The target was the response regulator MprA from Calidithermus.

Target sequence: MALILVVDDEASIRSFLRRTLSLYGHEVMVGETGLQAVEITAERCPDLMILDYNLPGLDGLEVLEAVARRCPSHKVLMLTGREDHEVEDRAVALGVGAFVQKPIDLNRLIALVDALLESP

Starting nanobody sequence: QVQLVESGGGLVQSGDSLRLSCTASGRTSGIFLMGWYRQAPGKRRELVADIDIFGSPDYADSVKGRFTISRDNTKDTVYLQMNSLKPEDTAVYYCNAFDGLRFRNYWGKGTQVTVSS

Folding the sequences together gives this model.
């Protein structure tokens, strides 16, 4: 059981991820915007953040940088709707645990979540 | 490709009921969530209710106790029973289906619900 924060501006994706990760025994918080993600992590650091790149306000890289300073032990799985080597390189430099393009198979998503939560 | 067709909207008085239905056709095998969103003039589109393939519903706080969502997986159809309607419920109601295999949303064209006082 882990504390997972899902940040995505699409309500259906948030609902899908919340429901599926909860079925796997996790506590799930959700955020709609980059600013909400920063606000939520000011109160509680998650064990894992599943973070969309395309967010209104602060984008996913800006969130990653801000939260990394506040919650240095958390893991990040970044989801993106696009291929962008520059974005991927910057995410890796900021310590992202995994960078994955949508669509992603659910079994692969759960496997990545498990792997990130188990890593030191 | 998934197509969504809504029906059941209309003009009613405060306190009345309406039942919306929405049927999905096309490549429906990956649809995990079906649900209803609404958008009033000058406001953001908001989730009203959704329901997963196991029949587990979730509701916005503003409609709990008044609205009931249900789903018939054999017909790929979702229903919204709206009881005790209020003028605040006036909006265009959009059917949504989310394909969890392809990470893709599909939207209906919307149906108007108008609740007069």

All structures and effects on binding described here were predicted by computation, and none was measured.

The first design, F98->Y + G100->I in CDR3, ranked far worse than the starting nanobody. F98 had rested on target S12, I13 and F16, while G100 only grazed target F16 and I104. The mutant could not be placed reliably, leaving it unclear whether the added hydroxyl, the bulk replacing glycine, or both were responsible.

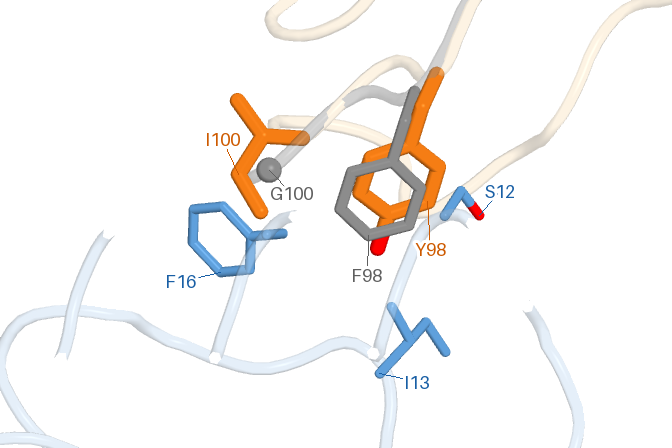
F98->Y + G100->I beside target S12, I13 and F16, with old side chains in gray, new ones in orange and target residues in blue. Dashes in these pictures mark polar contacts in a single prediction; the description keeps to bonds found in a majority of the models.

F32->L + L33->I in CDR1 gave a large predicted loss. Together, F32 and L33 had covered S12, S15, F16, R19 and T20 of the target helix. No dependable complex emerged, although removing a ring and shifting a branch point could each have loosened this packing.

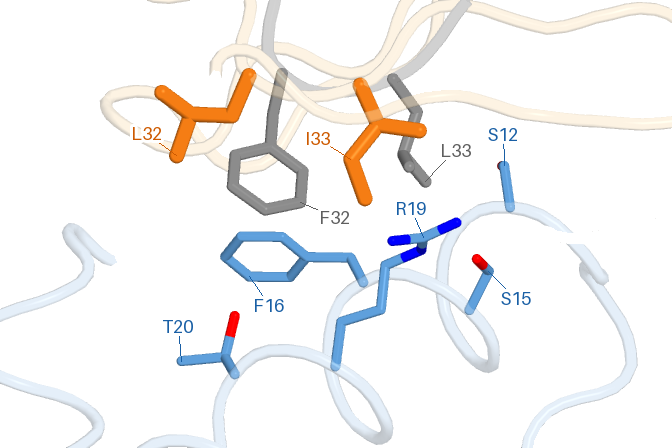
F32->L + L33->I with target S12, S15, F16, R19 and T20.

L101->G in CDR3 was strongly favored by the calculation and became the parent, the design on which further mutations were made. Leucine had skimmed target I104, glycine skimmed target P103, and framework Y37 lost its hydrogen bond to the backbone of target S12. These contacts did not explain the gain; glycine may have allowed a more comfortable loop conformation.

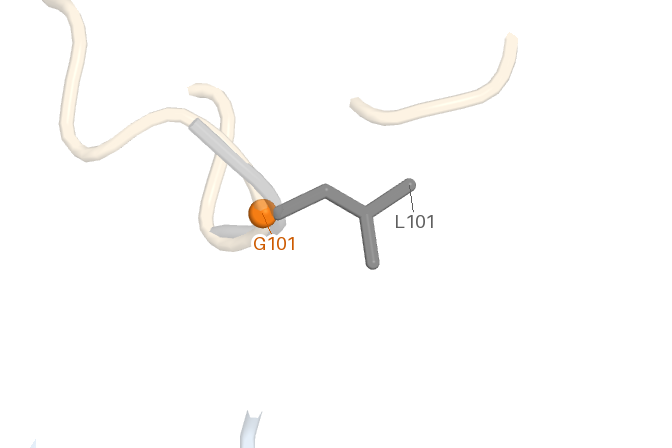
L101->G, with no target residue near enough to be drawn.

I51->L + F103->V, in CDR2 and CDR3 respectively, greatly underperformed the parent in silico. I51 had hardly met target R19, whereas F103 had nestled among target I13, F16, L79, K102 and P103. Valine was plausibly too short for this largely hydrophobic patch, but the binding mode was uncertain and the mutations were not separated.

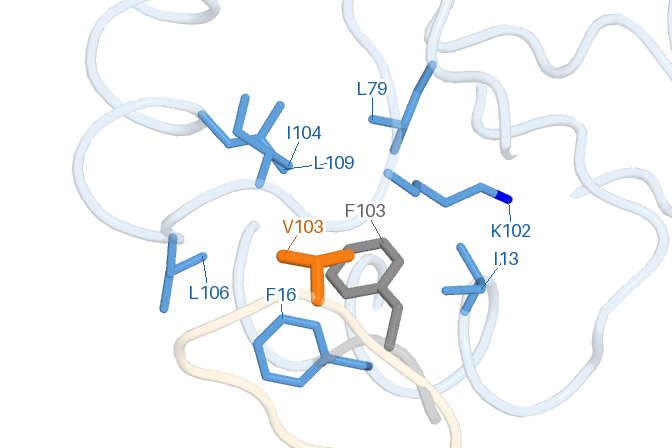
F103->V with target residues including I13, F16, L79, K102 and I104.

S56->Q in CDR2 + R102->K in CDR3 was predicted to boost binding, and both mutations were carried forward. Q56 kept the backbone hydrogen bond with target R19, and the lysine, like the arginine, only brushed target P103. With these contacts and the charge unchanged, the source of the benefit was unclear.

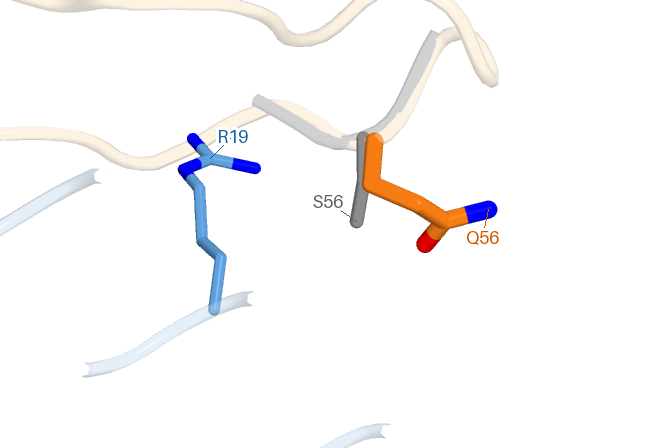
S56->Q beside target R19.

The calculation strongly disfavored F32->L + F103->Y. In the parent, F32 lay against target F16, R19 and T20, and F103 against target I13, F16, K102 and P103. The mutant had no trustworthy placement; lost aromatic surface at 32 or a hydroxyl in nonpolar surroundings at 103 could have been costly.

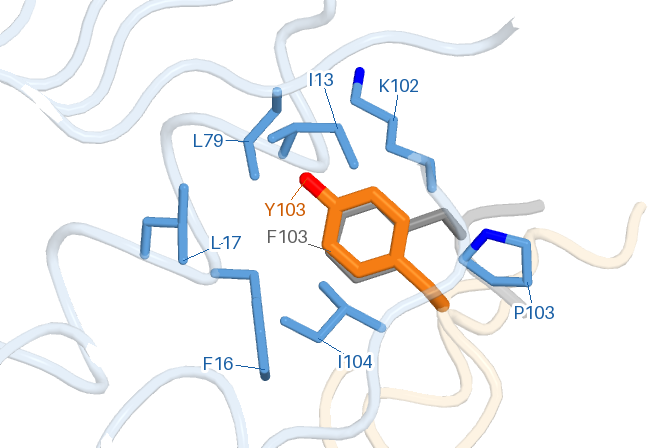
F103->Y with target I13, F16, L17, L79 and K102 to I104.

D50->W in CDR2 was predicted to diminish binding sharply. The aspartate had hydrogen-bonded to target S15 and held target R19 through a salt bridge and a backbone hydrogen bond. Tryptophan instead lay on target A11, S12 and S15, while binder L33 lost its packing with S15 and F16, and binder Y37 with A11. The ring apparently disturbed its neighbors as well as sacrificing the charge pair.

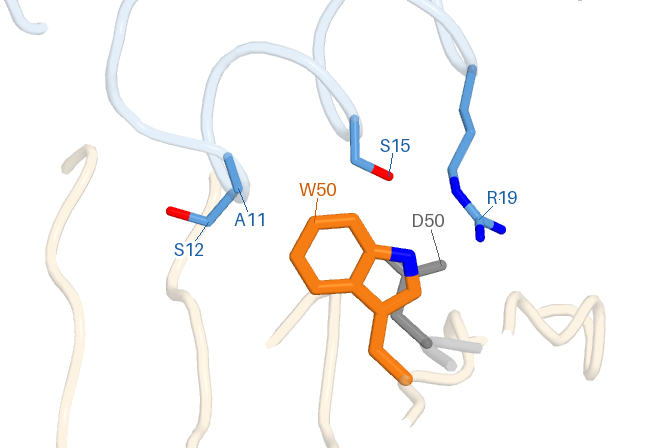
D50->W with target A11, S12, S15 and R19.

D52->E, also in CDR2, ranked far worse. D52 had pressed against target R19 and formed a salt bridge with it, and the mutant yielded no convincing complex. Because glutamate keeps the charge but adds a methylene, the result suggested that the position of the carboxylate mattered.

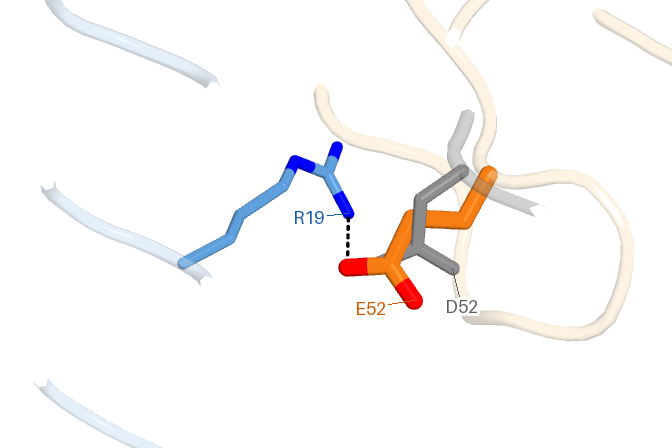
D52->E beside target R19.

A large predicted loss followed D50->T, which left the binding mode unresolved. Threonine is compact and can hydrogen-bond, but cannot replace the salt bridge to target R19. Taken with the tryptophan result, this pointed to a need for negative charge at binder position 50.

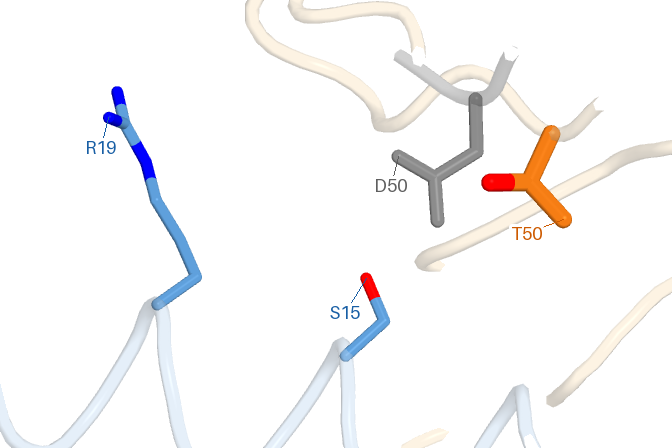
D50->T with target S15 and R19.

D50->T + D58->W in CDR2 underperformed by a wide margin in silico. It removed the acidic partners of both target R19 and R18, and no reliable complex was obtained. Since D50->T alone had fared as poorly in broad terms, the contribution of D58 could not be judged.

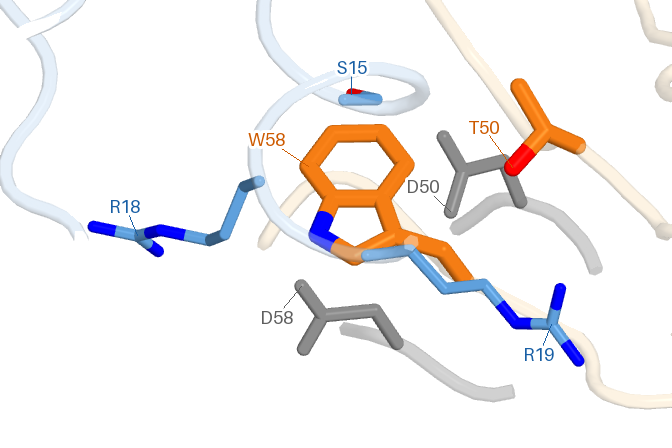
D50->T + D58->W with target S15, R18 and R19.

D52->W was heavily disfavored by the calculation. Tryptophan packed against target F16, R19 and L23, binder Y37 regained its hydrogen bond to target S12, and binder F103 reached target I104. However, the salt bridge from position 52 vanished, and binder F32 lost its packing with target R19 and T20. The new contacts seemingly could not compensate.

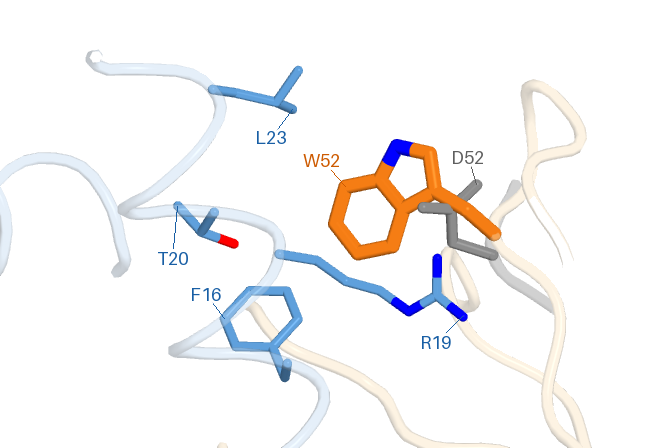
D52->W with target F16, R19, T20 and L23.

L33->I in CDR1 + F54->Y in CDR2 ranked worse than the parent. Isoleucine retained target S15, F16 and R19 but gave up S12, while Y54 settled on target L23, which F54 had scarcely reached. The beta-branched isoleucine may have fitted the helix less well, though its effect was not isolated.

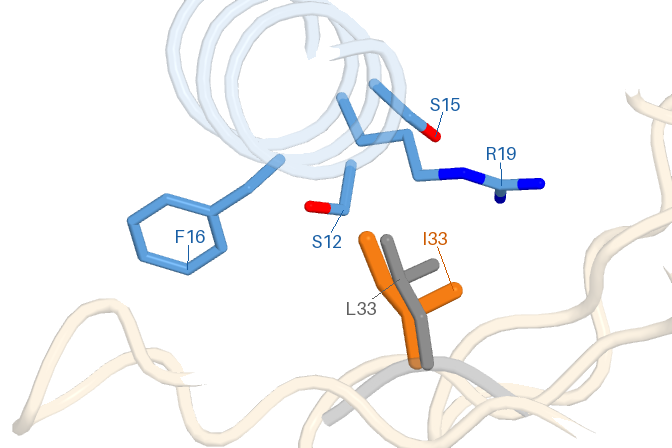
L33->I with target S12, S15, F16 and R19.

F32->L + G100->I was predicted to diminish binding greatly. It removed the ring lying on target F16, R19 and T20 and added bulk where glycine had just reached F16. The new contacts could not be established. Every design containing either mutation had suffered a large loss, but neither was tested alone.

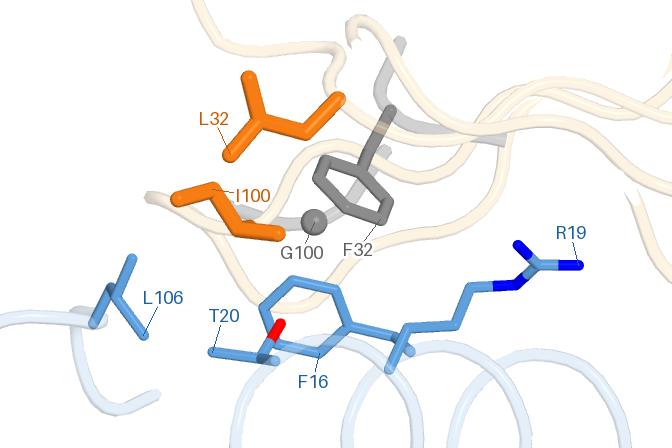
F32->L + G100->I with target F16, R19, T20 and L106.

K102->T + F103->W in the binder's CDR3 outperformed the parent in silico and replaced it. T102 remained at the fringe, near target P103. W103 kept the contacts with target I13, F16, K102 and P103 and extended to L17, L79 and I104. Fuller coverage of the hydrophobic patch by the indole was a likely explanation, although the threonine may have contributed.

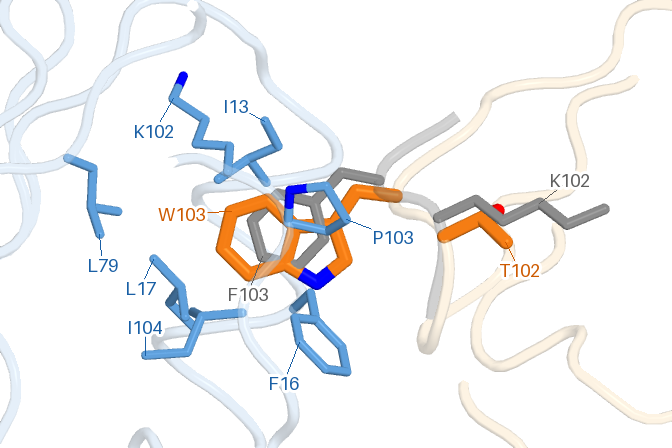
Binder K102->T + F103->W with target I13, F16, L17, L79 and K102 to I104.

Q56->S + W103->L produced a large predicted loss. Serine preserved the backbone hydrogen bond with target R19, but leucine retained only target F16 and K102 from the patch that tryptophan had covered. This fitted a preference for a large ring at 103, though the reversion at 56 could have shared the cost.

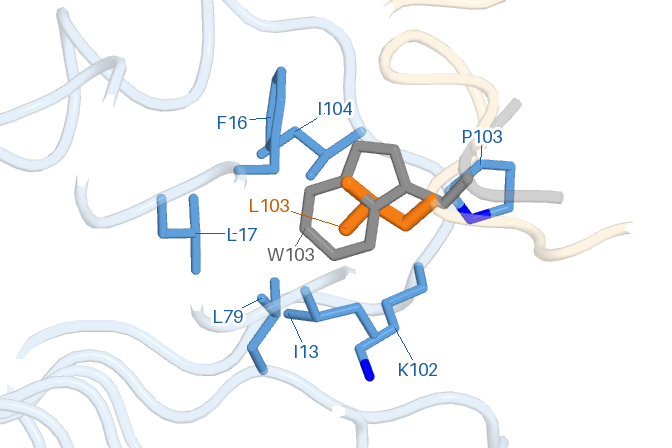
W103->L with target I13, F16, L17, L79 and K102 to I104.

I51->L + T102->H was disfavored by the calculation. Before and after mutation, these positions made only glancing contact with target R19 and P103, respectively, so the interface offered no explanation.

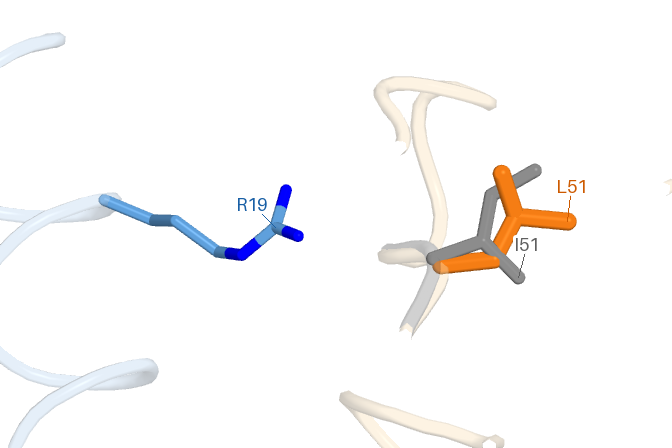
I51->L beside target R19.

Q56->W + G100->M ranked about level with the parent and was not retained. W56 maintained the backbone hydrogen bond with target R19, and methionine packed against target F16 and L106. Position 100 could thus accept a long, flexible side chain in this setting, but the pair brought no net advantage.

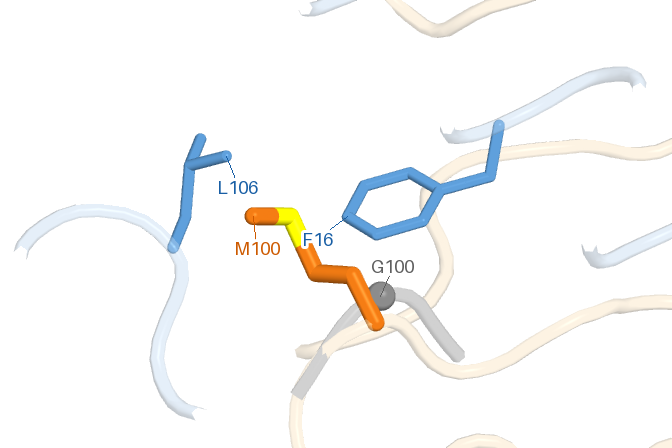
G100->M with target F16 and L106.

The best design overall carried S56->Q + L101->G + R102->T + F103->W relative to the start. It ranked far better than the starting nanobody, and its interface was predicted with confidence.

Final sequence: QVQLVESGGGLVQSGDSLRLSCTASGRTSGIFLMGWYRQAPGKRRELVADIDIFGQPDYADSVKGRFTISRDNTKDTVYLQMNSLKPEDTAVYYCNAFDGGTWRNYWGKGTQVTVSS

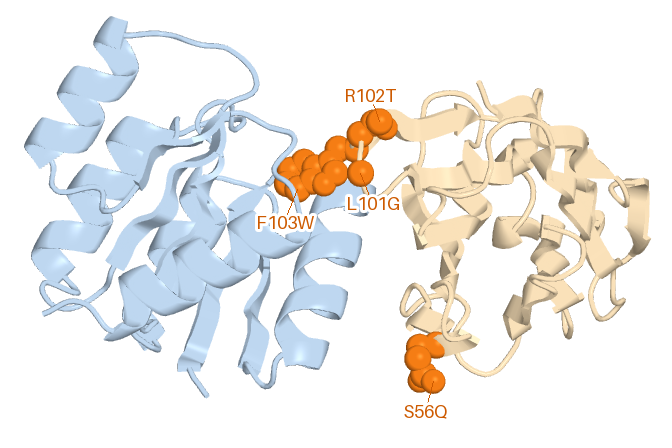
The final complex, with the target in pale blue, the binder in pale orange and side chains that differ from the start as orange spheres.

Overall, the predictions favored a binder that met the target's helical arginines with short acidic side chains and its neighboring hydrophobic surface with aromatic ones. Binder D50 and D52 paired with target R19, and every replacement tried was strongly disfavored, even glutamate at 52. Binder D58 paired with target R18, although its importance was not tested separately. Binder F32, L33 and F98 surrounded target F16, and the best design used tryptophan at 103 to span the patch from target I13 and L17 to L79 and I104.

At the binder's periphery, the calculation favored glycine at 101, while Q56 and T102 were supported only as members of pairs. The predictions argued against trading the R19 salt bridges for bulk and, on the evidence of paired mutations, against leucine at 32, isoleucine at 33 or 100, tyrosine at 98 or 103, and smaller aliphatic side chains at 103.